Engineer: The target is a bacterial two-component system response regulator, with this sequence: MLKDIVTKAGMEVVGEAANGQEAIDKYNELKPDVVTMDITMPVMDGIQAIKEIKKQDPAAKIIVCSAMGQQAMVIEAIQAGAKDFIVKPFQANRVIEAIQKVIRG

The starting minibinder is: GRHGRPPSLRIFTAYVEEGDRWQIIIIVILSNPTRRNVRRLSRLVRRLARLLRRRFRVRVRRDYNPRYNSTWWLIVIEPRR

Analyst: All structures and outcomes here are computed predictions about the binding interface, not measurements.

Engineer: The first trial makes R61G and L74P in the binder. R61 grazes the target's A72, and L74 rests against its Q71. What happens?

Analyst: The variant is predicted to bind worse, and the model cannot place it reliably. Proline and glycine both tend to disrupt strands, where these positions lie, so either could be responsible.

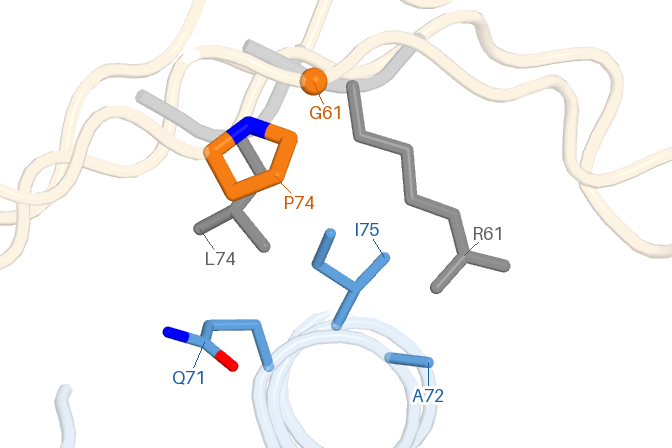
L74P and R61G are shown near target Q71, A72 and I75, with old side chains gray, new ones orange and target residues blue. Here and below, any dashes link polar atoms that lie close in one sampled model; a bond that most other predictions lack is treated as absent in the text.

Engineer: Back on the starting design, what about W72V, replacing a tryptophan that lies against the target's I75?

Analyst: The prediction is about level. Valine still reaches I75, suggesting that a smaller hydrophobic group suffices.

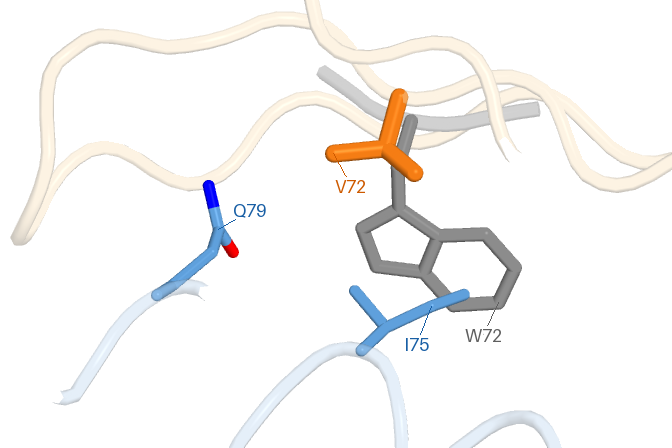
W72V is shown with target I75 and Q79.

Engineer: Next come R10Q and S70L. The binder's R10 brushes target I78, while S70 hydrogen-bonds to target Q79.

Analyst: This is a poorer predicted binder, with no dependable binding arrangement. Leucine's side chain cannot hydrogen-bond, which may matter, but R10Q could also contribute.

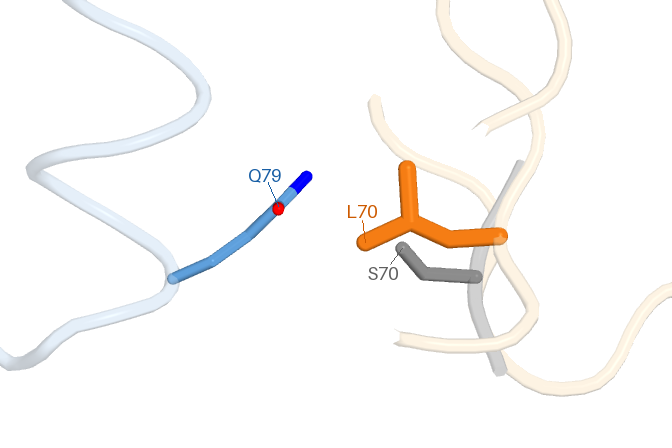
S70L is shown beside target Q79.

Engineer: And I29V with L74F? Those binder strand residues sit against target I78 and Q71, respectively.

Analyst: The pair comes out behind in the prediction, and its placement is uncertain. Valine might lose reach, or phenylalanine might crowd its neighbours; the trial cannot separate them.

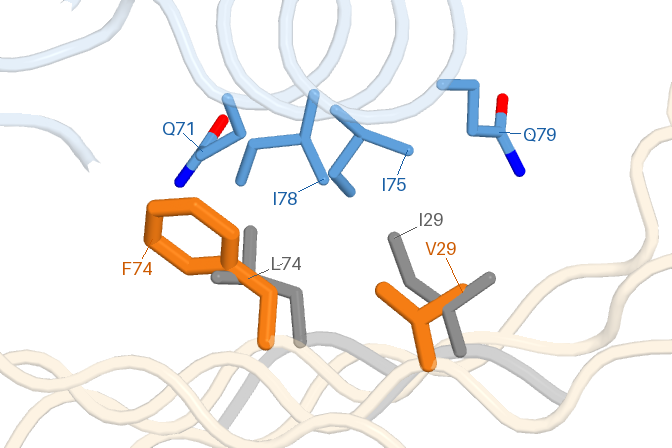
L74F and I29V are shown with target Q71, I75, I78 and Q79.

Engineer: What does S70N alone do to the serine's hydrogen bond with target Q79?

Analyst: Predicted binding is essentially unchanged. Asparagine keeps the bond and also leans against Q79, with no evident benefit.

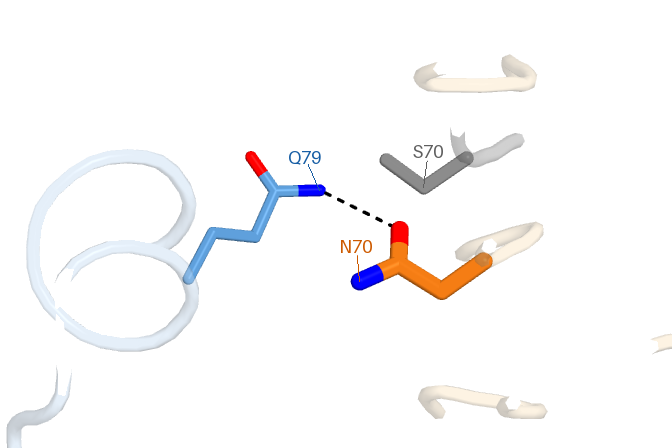
S70N is shown next to target Q79.

Engineer: How about R61K, at the arginine that skims the target's A72?

Analyst: The model finds it about as likely to bind. Lysine has no lasting contact with the target, so that light touch seems dispensable.

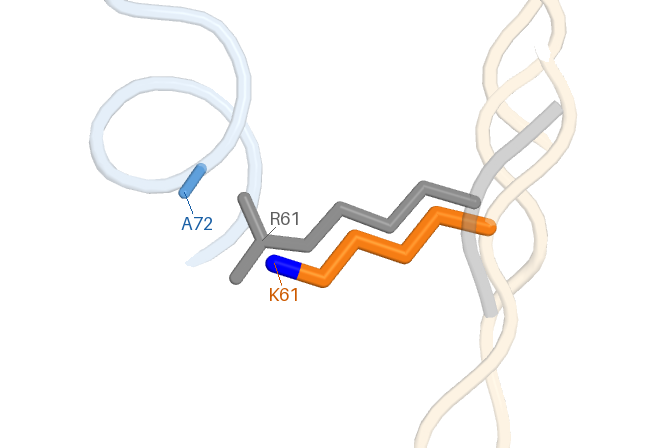
R61K is shown near target A72.

Engineer: E17D shortens an acid on the binder's first strand, just within reach of target P89 and Q91. Does it matter?

Analyst: Hardly, in the prediction. Aspartate only brushes Q91, and the binder's E18 gains contact with target M68. Position 17 appears peripheral.

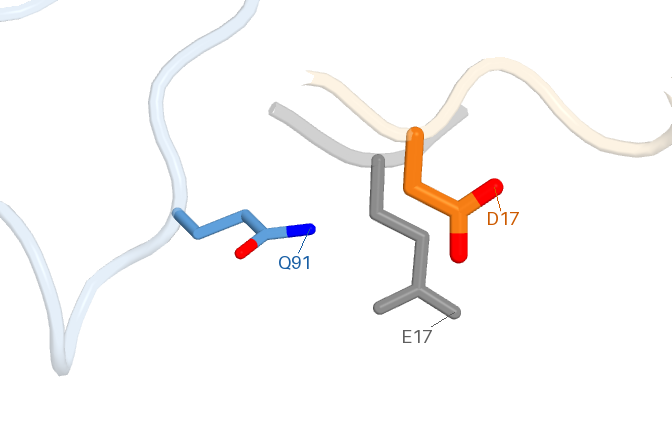
E17D is shown with target Q91.

Engineer: Now R67Y and S70Q. The binder's loop residue R67 lies near the target's K51, also positive, and S70 bonds to Q79.

Analyst: It is a predicted tie, so the starting design remains the best design so far. Tyrosine removes the like-charge pairing but finds no steady partner, while glutamine preserves the hydrogen bond. Any relief from repulsion seems small or offset.

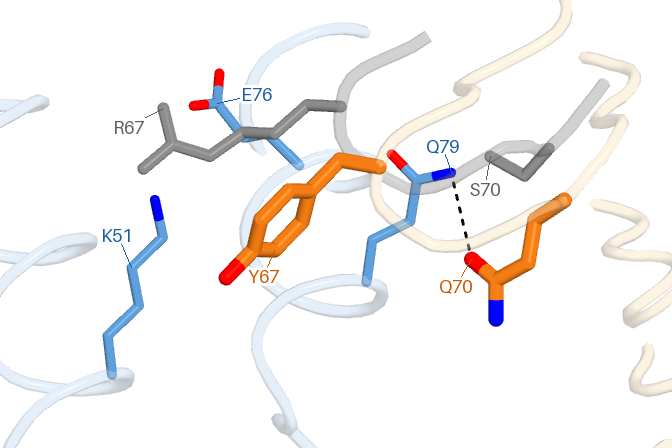
S70Q and R67Y are shown with target K51, E76 and Q79.

Engineer: What about A14G, removing the binder methyl group that meets target F85?

Analyst: Predicted binding holds roughly steady. Glycine scarcely reaches the ring, so the methyl probably contributes little.

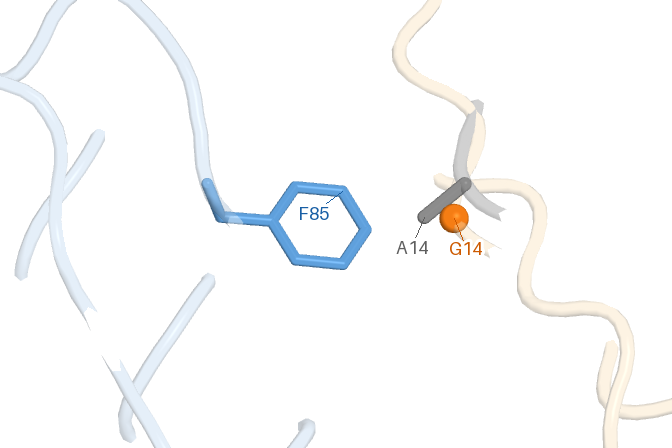
A14G is shown beside target F85.

Engineer: S70E puts an acid in place of the serine bonded to target Q79. How does it fare?

Analyst: It is a better predicted binder and becomes the best design so far. Glutamate hydrogen-bonds to Q79, but so do serine, asparagine and glutamine, so the contacts alone don't explain the gain. Its charge may strengthen the bond or favorably offset the binder's many arginines.

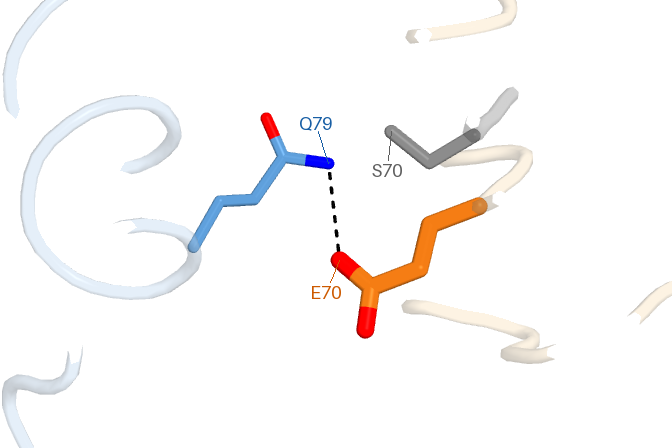
S70E is shown with target Q79.

Engineer: With E70 carried forward, what does Q23E do? That glutamine, on the binder's second strand, lies against target M68.

Analyst: It makes no real difference to the prediction and is not kept. Glutamate retains the M68 contact and adds a hydrogen bond to target Q71, perhaps only repaying the cost of displacing water.

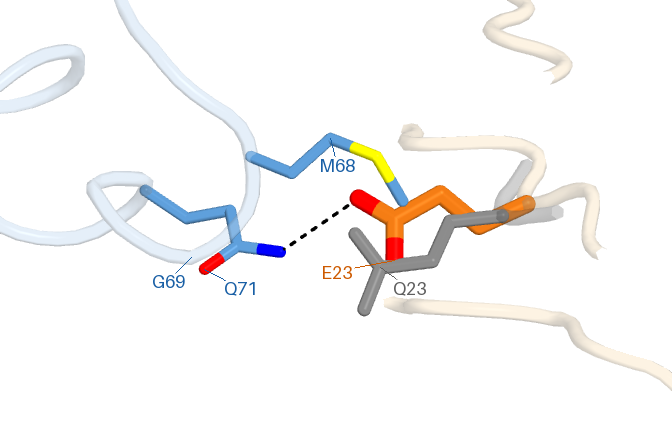
Q23E is shown with target M68, G69 and Q71.

Engineer: Then V16L and Y68S. The binder's V16 nestles against target M68 and V87, and its loop residue Y68 covers Q79 and A80.

Analyst: The variant is predicted to bind far worse, and no trustworthy complex emerges. Leucine may be too bulky, serine may leave the tyrosine's patch uncovered, or both.

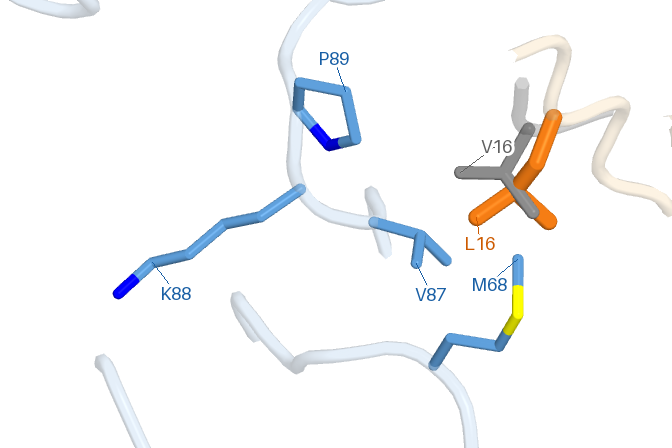
V16L is shown among target M68, V87, K88 and P89.

Engineer: What about T13Q, A14N, Q23E and I25T together? Binder T13 grazes target F85, A14 rests on it, Q23 meets M68, and I25 contacts Q71 and F85.

Analyst: They are predicted to stabilize the complex, and all four enter the best design so far. Q13 makes a backbone hydrogen bond with target R94. N14 also bonds to R94 and lies against F85 and V87, while the binder's Y15 loses its R94 contact. E23 and T25 both bond to Q71, keeping their contacts with M68 and F85, respectively. Satisfying polar groups around a hydrophobic patch plausibly helps. No single substitution can be credited, and Q23E alone was neutral.

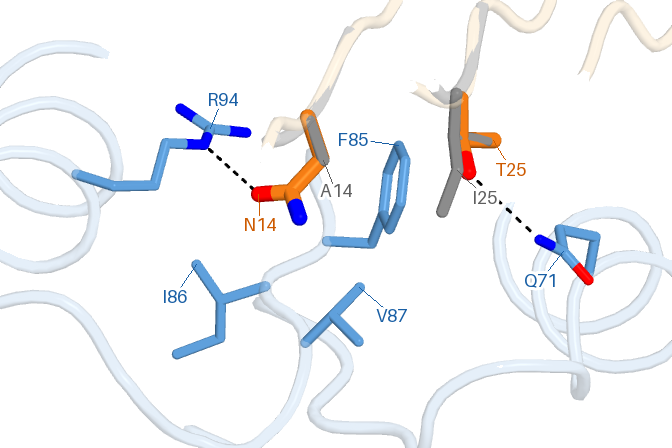
A14N and I25T are shown with target Q71, F85, I86, V87 and R94.

Engineer: On that design, V16A and E18D shrink two first-strand residues. V16 now touches target M68, V87 and P89, and E18 touches P89.

Analyst: The pair comes out ahead in the prediction and is carried forward. Alanine keeps M68 and V87 but gives up P89, which aspartate still contacts. Shorter side chains may let the strand settle more comfortably. That fits the setback with leucine at 16, though neither trial isolates the position.

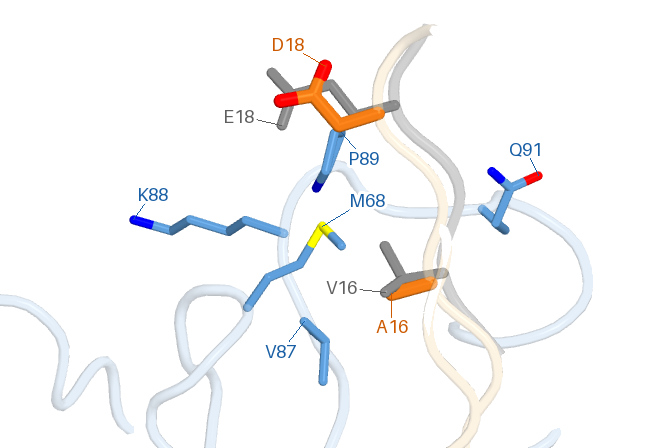
V16A and E18D are shown with target M68, V87, K88, P89 and Q91.

Engineer: Next are N14K, R61I, Y68V and V76A. Binder N14 bonds to target R94 and touches F85 and V87. R61 skims A72, Y68 covers Q79 and A80, and V76 meets Q71.

Analyst: By the model, this variant is much less likely to bind. K14 forms a salt bridge with target D84, touches F85 and bonds to its backbone, but abandons R94 and V87. I61 has no stable contact, V68 reaches only Q79, and A76 hardly meets Q71. The binder's T25 also comes off F85. These losses probably outweigh the salt bridge, though the blame cannot be apportioned.

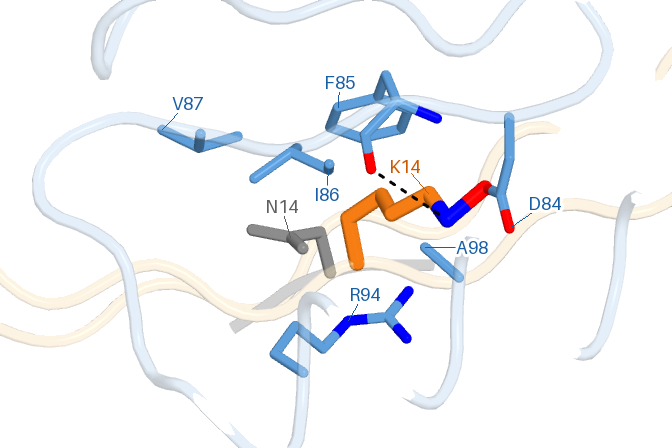
N14K is shown with target D84, F85, I86, V87, R94 and A98.

Engineer: And E17K, reversing the charge where the binder brushes target P89 and Q91?

Analyst: The prediction barely moves, so it is not kept. Lysine grazes the same residues. As with aspartate, the position seems too marginal to matter much.

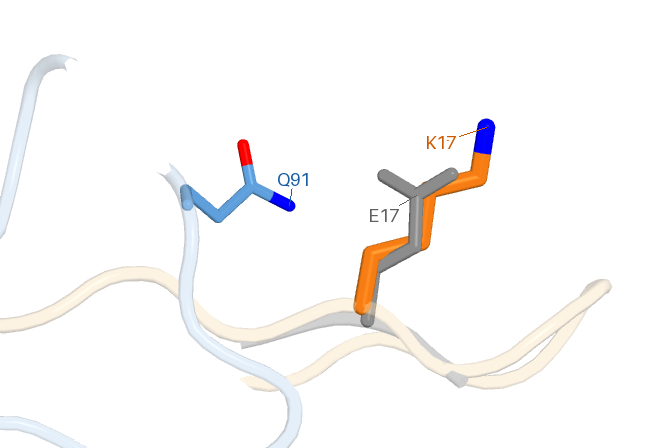
E17K is shown near target Q91.

Engineer: Which design is best overall?

Analyst: The one carrying T13Q, A14N, V16A, E18D, Q23E, I25T and S70E. It is a far better predicted binder than the start, with a confidently modelled interface. Its sequence is: GRHGRPPSLRIFQNYAEDGDRWEITIIVILSNPTRRNVRRLSRLVRRLARLLRRRFRVRVRRDYNPRYNETWWLIVIEPRR

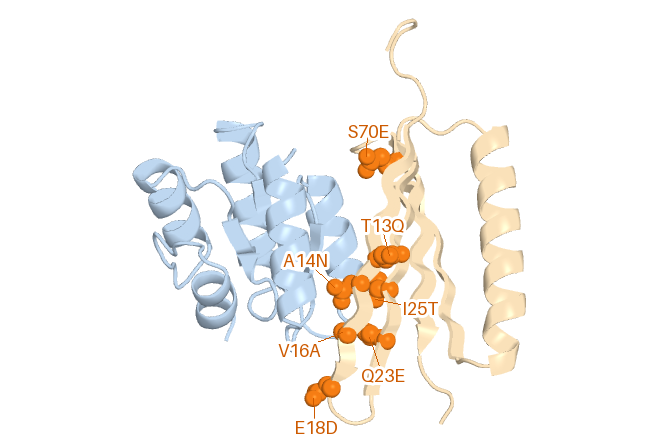
The whole final complex is shown with the target pale blue, the binder pale orange and side chains that differ from the start as orange spheres.

Engineer: So what does this target want from a binder?

Analyst: The predictions favor a sheet with a hydrophobic centre and polar edges. Binder F12, I27, I29, W72 and L74 cover the target's I75, I78 and F85, although valine also serves at 72, and V76 rests against Q71. Around that centre, they favor hydrogen bonds: Q13 and N14 to target R94, E23 and T25 to Q71, and N65 and E70 to Q79. Glutamate at 70 is the only gain traced to a single substitution. Small residues at binder 16 and 18, as a pair, suit the target's M68, V87 and P89, while 17 tolerates either charge.

The predictions argue against shrinking binder Y68, enlarging 16, putting proline or phenylalanine at 74, or making 70 hydrophobic, though each caution comes from combined substitutions. An added hydrogen bond or salt bridge does not by itself ensure better predicted binding, especially when existing contacts are lost.